Single-residue edits to a minibinder against a Saccharicrinis aurantiacus response regulator

The starting design was a helical minibinder of 94 residues that could not be placed reliably on its target, a response regulator from Saccharicrinis aurantiacus.

Target sequence: MKKVLIVEDAMDSRVAMSKVLSKFNIEVLEAENGREAWDIIIKHHPHLILMDVHIPEIDGLDILKEMKAEWIETPVVMLSGDESTTIRESCFILGAKQFINKPIRANDLKNIVNEYI

Starting design: SEEEREEERERLREEIRELGRRLRELRRRYLNPEQLDAYVELVLMIKEGPDEARRREEEVVRALARVIGSEERARELVELALEAAERQEEIRRL

Here is the predicted structure of the unmutated complex.
């Protein structure tokens, strides 16, 4: 079964995304900070990561950097509130597949799952 | 068959994960944060052209060695990164 990791510190947002994703034949993993996210990435090897740019402990950009450094090729879709062009460009340079402005809609999640799972 | 190809893809992914684990151990010993940034830039370059990077391996090693101060350490990192890139390319071809 394919695994999708959601990295989001806001509980309401995380629950909403999990509800939408529960309709697919996938296992949903959740992290509310960067350290927890990193532990899940190296232990469980998710097949897709949905990650907020700004999360506690280890920032989303730093997670992308660490994944690159260890040759972890899991597709990452970055979620953001209102980010500079520089942050957006940095995410793509570090290998992010998409950058989506929050709030993320159910149709966005469906399209992401269909593309990467 | 597609089942055989998917089994081979998964085997290659497992090999890449092991190479990544080894890279984590080495980078923690060899690189400070500023040097990690330089290593990541080199990884991006390798991914853009893995065959070219392999053909020019000595140039790639020298470039990293100038940043980290050790040709031996640079070669270790570059060789593992090239191995990972080659396996990723093999997955792409399946």
């Amino acid at each position: 079964m394919k695994k999708v990791l959601i990295v989001e510190d806001a509980m309401d947002s995380r629950v909403a995304m999990s509800k939408v994703l529960s309709k697919f034949n996938i296992e949903v993993l959740e992290a509310e900070n960067g350290r927890e996210a990193w532990d899940i990435i190296i232990k469980h090897h998710p097949h897709l990561i949905l990650m907020d740019v700004h999360i506690p402990e280890i920032d989303g950009l730093d997670i992308l950097k660490e994944m690159k450094a260890e040759w972890i090729e899991t597709p990452v879709v970055m979620l953001s509130g209102d980010e500079s062009t520089t942050i957006r460009e940095s995410c793509f340079i570090l290998g992010a597949k998409q950058f989506i402005n929050k709030p993320i809609r159910a149709n966005d999640l469906k399209n992401i799952v269909n593309e990467y799972i | 068959s597609e089942e055989e190809r998917e089994e081979e893809r998964e085997r290659l992914r497992e090999e890449i994960r092991e190479l990544g684990r080894r890279l984590r151990e080495l980078r923690r010993r060899y690189l400070n944060p500023e040097q990690l940034d330089a290593y990541v830039e080199l990884v991006l370059m390798i991914k853009e052209g893995p065959d070219e990077a392999r053909r020019r391996e000595e140039e790639v090693v020298r470039a990293l060695a100038r940043v980290i101060g050790s040709e031996e350490r640079a070669r270790e990192l570059v060789e593992l990164a090239l191995e990972a890139a080659e396996r990723q390319e093999e997955i792409r071809r399946l």

All structures and binding effects described here were computed, and would need confirming by experiment. Each mutant of the binder was made from the running best and compared with it.

For Q88L, predicted binding to the target was much higher. The binder now took up a defined position, with Leu88 on helix 4 lying against the target's Trp71 and Glu73. A nonpolar side chain probably suited the tryptophan ring better than the glutamine amide had. This mutant became the running best.

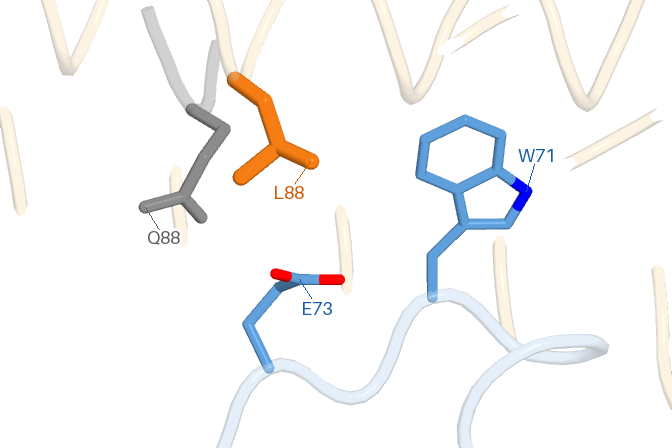
Q88L beside target Trp71 and Glu73, with the old side chain in gray, the new one in orange and target residues in blue. Throughout, dashed lines are the polar contacts of just the one model drawn; a bond that most other predictions lack is treated as absent in the text.

Introducing R27V gave a large decline in predicted binding. Arg27, on binder helix 1, had formed salt bridges with target Glu66 and Glu70 and rested against Ala69 and Glu70. Valine, short and uncharged, made no lasting contact, and binder Leu88 also lost touch with target Trp71. Arginine was retained.

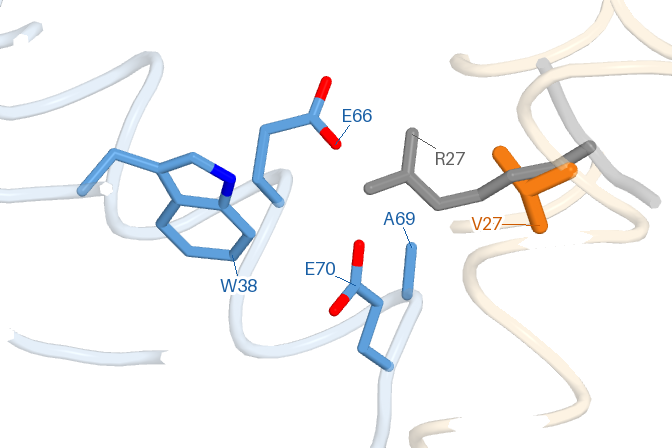
R27V with target Trp38, Glu66, Ala69 and Glu70.

In the R24Y mutant, interaction with the target was predicted to be strongly disfavoured. Arg24 on helix 1 had lain against target Ile42 and Glu70, pairing its charge with the latter. With tyrosine the binder had no dependable placement, perhaps because a neutral ring could not replace that salt bridge. The edit was dropped.

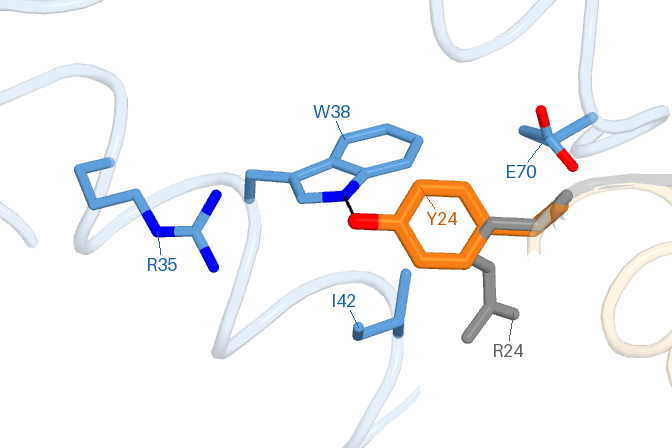
R24Y with target Arg35, Trp38, Ile42 and Glu70.

Modelling indicated that R17S greatly weakened the interface. Arg17 on helix 1 had leaned on target His45, and the serine mutant found no clear binding position. Serine may have been too short to reach, although that contact alone hardly explained so large an effect. Arg17 stayed.

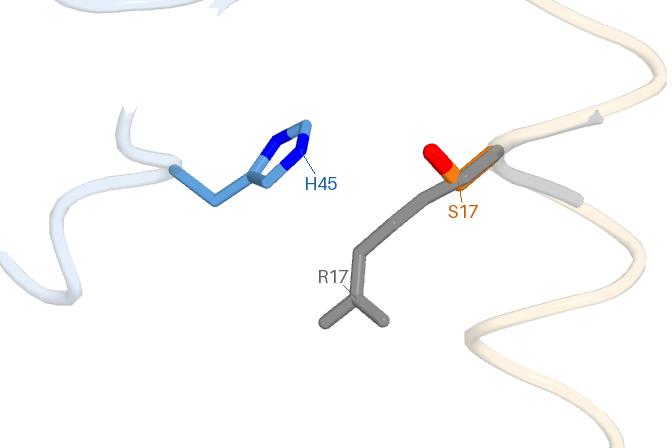
R17S laid onto the earlier design's pose, beside target His45.

For R27E, computed binding was far lower. Where arginine had bridged to target Glu66 and Glu70, the binder no longer settled in a defined position. A carboxylate would probably be repelled by this acidic patch, and the edit was discarded.

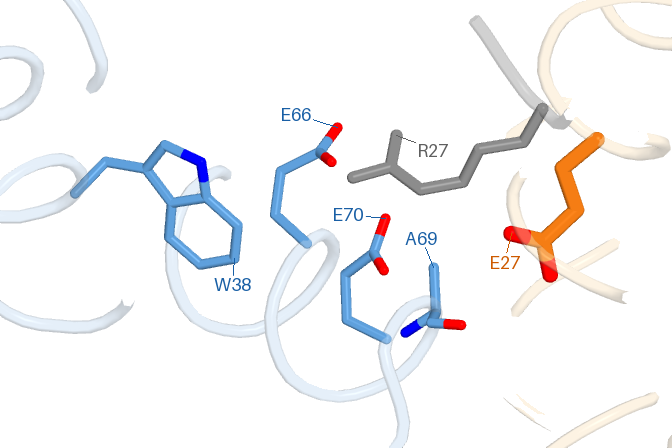
R27E with target Trp38, Glu66, Ala69 and Glu70.

Introducing A81N brought an improvement in predicted binding. Ala81 on helix 4 had simply rested against target Trp71, whereas asparagine formed a hydrogen bond with it. That bond apparently outweighed the loss of packing between binder Arg27 and target Glu70, whose salt bridge persisted. A81N joined Q88L in the running best.

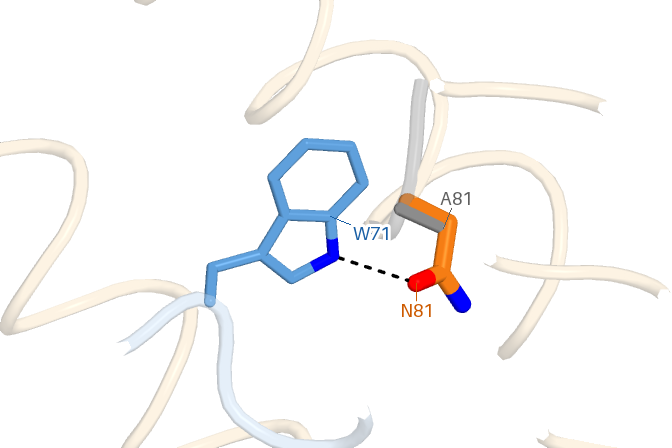
A81N beside target Trp71.

In the R73H mutant, the modelled interaction was essentially unaffected. Neither arginine nor histidine at this helix 4 position held a contact with the target, which probably explained the tolerance. The running best was unchanged.

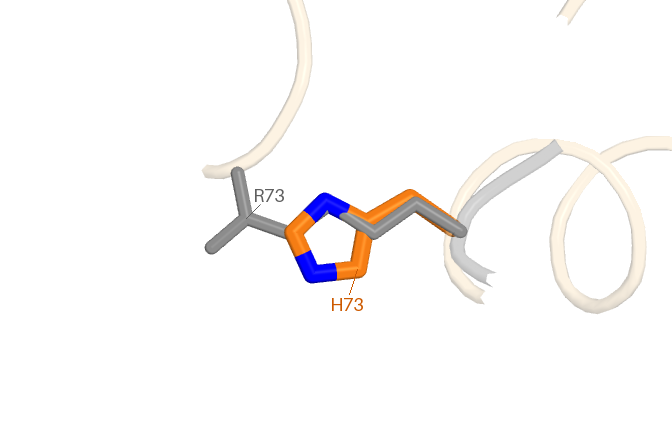
R73H, with no target residue near enough to be drawn.

Modelling suggested that L44I left the interface intact. On binder helix 2, isoleucine lay against target Lys68 as leucine had, so the branching of the side chain seemed to matter little. The edit was not carried forward.

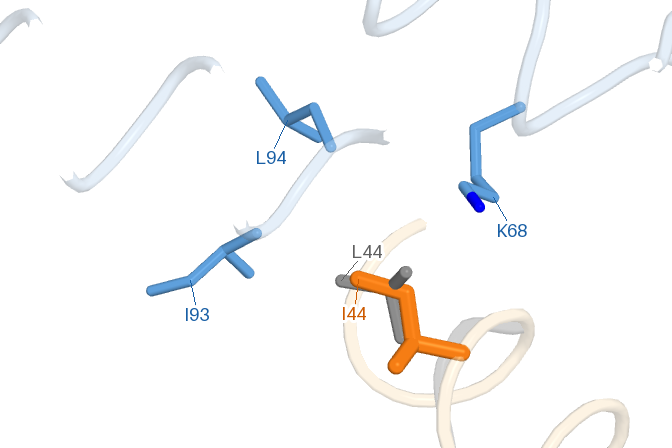
L44I with target Lys68, Ile93 and Leu94.

For V40I, predicted binding held steady. Val40 on helix 2 had touched target Lys65 and Lys68. The larger isoleucine met target Ala69 instead, while binder Tyr39 lost its own contact with that alanine. Contacts were apparently rearranged without net benefit, and valine was kept.

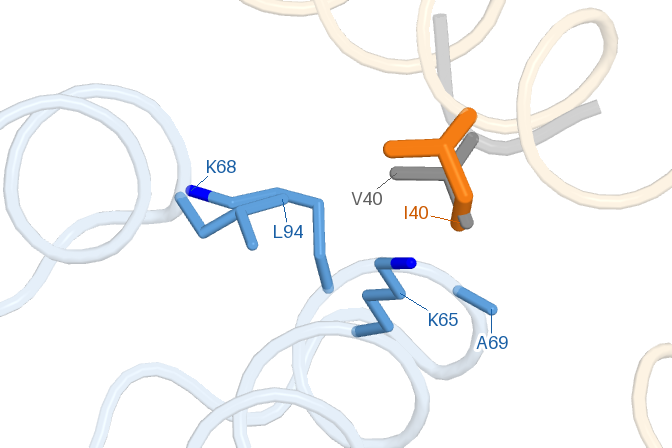
V40I with target Lys65, Lys68, Ala69 and Leu94.

Introducing R27H produced a decline in computed binding. Histidine preserved the contact with target Ala69 but not the salt bridges to Glu66 and Glu70, as expected of a shorter, mostly neutral side chain. The remaining packing may explain why it cost less than valine or glutamate. Arginine again stayed.

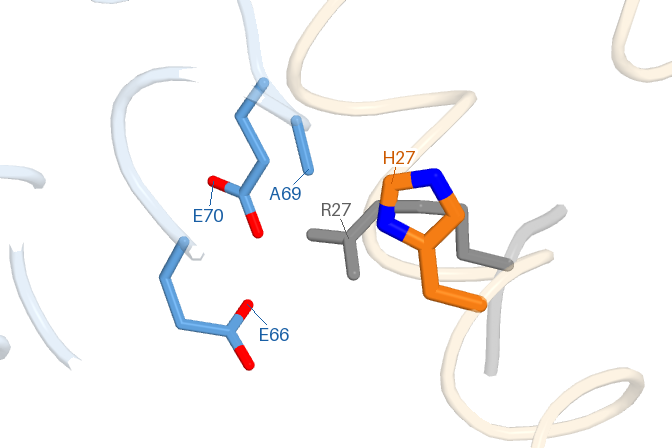
R27H with target Glu66, Ala69 and Glu70.

With L23I, interaction with the target was predicted to be about the same. Leucine and isoleucine at this helix 1 position both only grazed target Ala69 and Trp71, so there was presumably little to gain or lose. The edit was set aside.

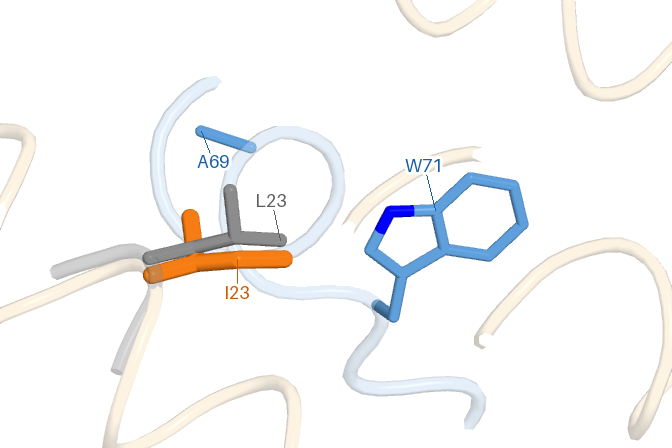
L23I near target Ala69 and Trp71.

The model indicated that A85S left the strength of the interface much as it was. Serine on helix 4 sat against target Trp71 as alanine had, and binder Ile16 also came into contact with that tryptophan, to no evident advantage. Alanine was retained.

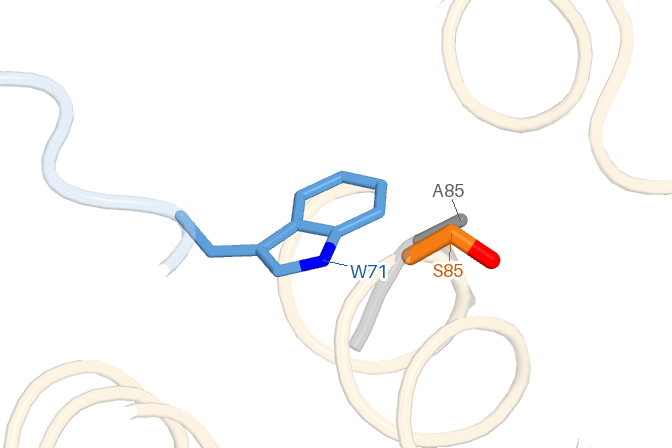
A85S beside target Trp71.

For L88R, predicted binding was lower. Arginine kept leucine's contacts with target Trp71 and Glu73 and added a salt bridge to Glu73, while binder Lys47 gained packing against target Lys68. These gains did not explain the decline. Possibly, stripping water from a charged group beside the tryptophan cost more than the bridge returned. Leucine was kept.

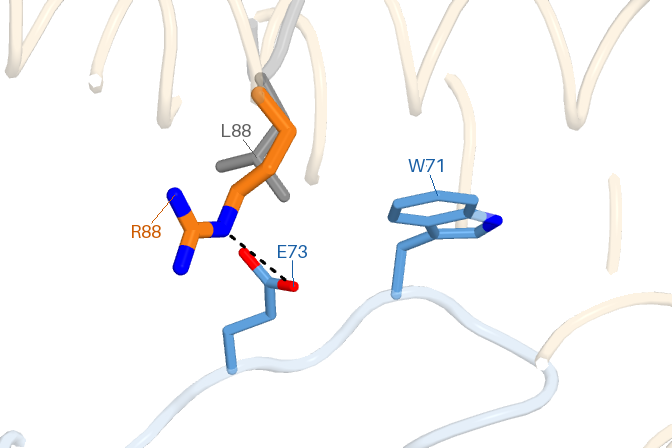
L88R with target Trp71 and Glu73.

Introducing V43L led to a drop in modelled binding. Val43 on helix 2 had fitted against target Lys68 and Trp71, and leucine exchanged these for Ala69. The longer side chain probably could not occupy the same space beside the tryptophan. The edit was dropped.

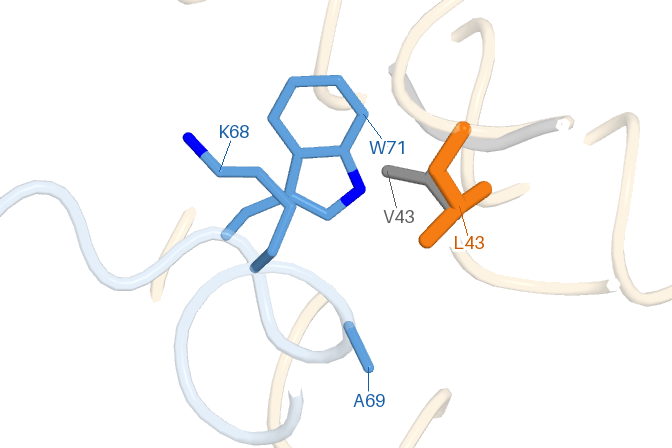
V43L with target Lys68, Ala69 and Trp71.

In the L44T mutant, the predicted interaction was largely unaffected. Threonine replaced leucine's packing against target Lys68 with a hydrogen bond to the same residue, and binder Arg24 lost contact with target Ile42. Polar and nonpolar contacts seemed to serve about equally at position 44, and the running best stood.

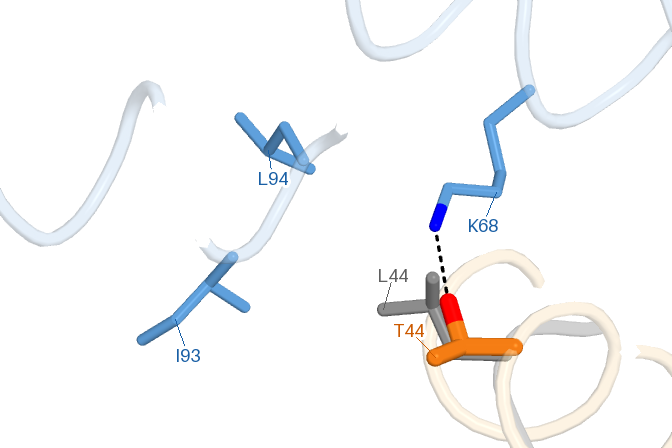
L44T with target Lys68, Ile93 and Leu94.

According to the model, A85L neither strengthened nor weakened the interface appreciably. Leucine maintained the contact with target Trp71, and new packing appeared between binder Asn81 and that tryptophan and between binder Lys47 and target Lys68. As with serine, added contacts brought no clear benefit, so the edit was not adopted.

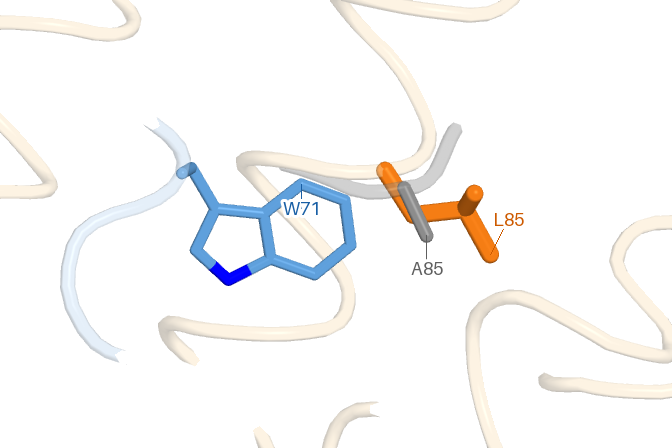
A85L beside target Trp71.

For N81S, computed binding was steady. Like asparagine, serine formed a hydrogen bond with target Trp71. It also lay against that residue, and binder Arg27 regained its packing with target Glu70. This suggested that the hydrogen bond mattered more than which small polar residue supplied it. Asparagine was retained.

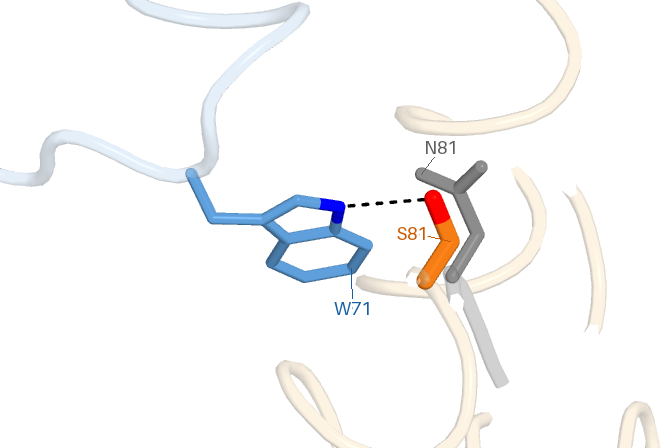
N81S beside target Trp71.

The best design overall carried Q88L and A81N. It had a confidently modelled interface and was predicted to bind far better than the starting design.

Final design: SEEEREEERERLREEIRELGRRLRELRRRYLNPEQLDAYVELVLMIKEGPDEARRREEEVVRALARVIGSEERARELVELNLEAAERLEEIRRL

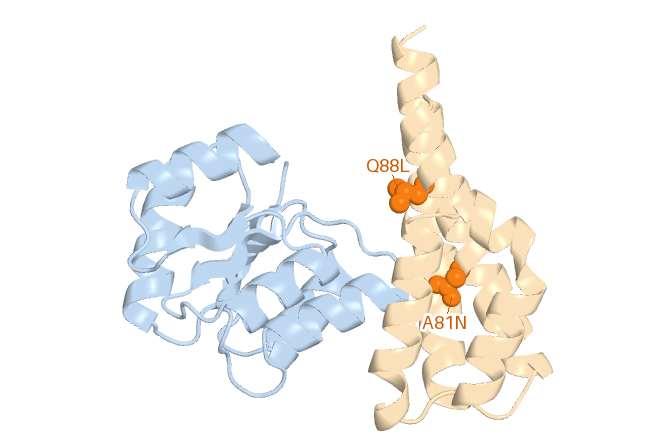
The final complex, with the target in pale blue, the binder in pale orange and the Q88L and A81N side chains as orange spheres.

Taken together, the predictions favoured a binder that surrounded target Trp71 and matched the charges nearby. The tryptophan was enclosed by Val43, Ile46 and Lys47 from binder helix 2 and by Asn81, Ala84, Ala85 and Leu88 from helix 4. The preferred choices here were nonpolar leucine at 88, a small hydrogen-bonding residue at 81 and compact valine at 43. On helix 1, long, positively charged arginines were favoured at 24 and 27, facing the target's Glu66 and Glu70 patch, and at 17, beside target His45. Salt bridges from binder Asp37 to target Lys65 and from binder Lys47 to target Glu73 were also present, but no edit tested them.

Binder positions 23, 40, 44, 73 and 85 tolerated the substitutions tried without clear gain. The predictions argued against removing the arginines at 17, 24 or 27, presenting an acid to the target's glutamate patch, lengthening Val43 to leucine, or placing glutamine or arginine at 88.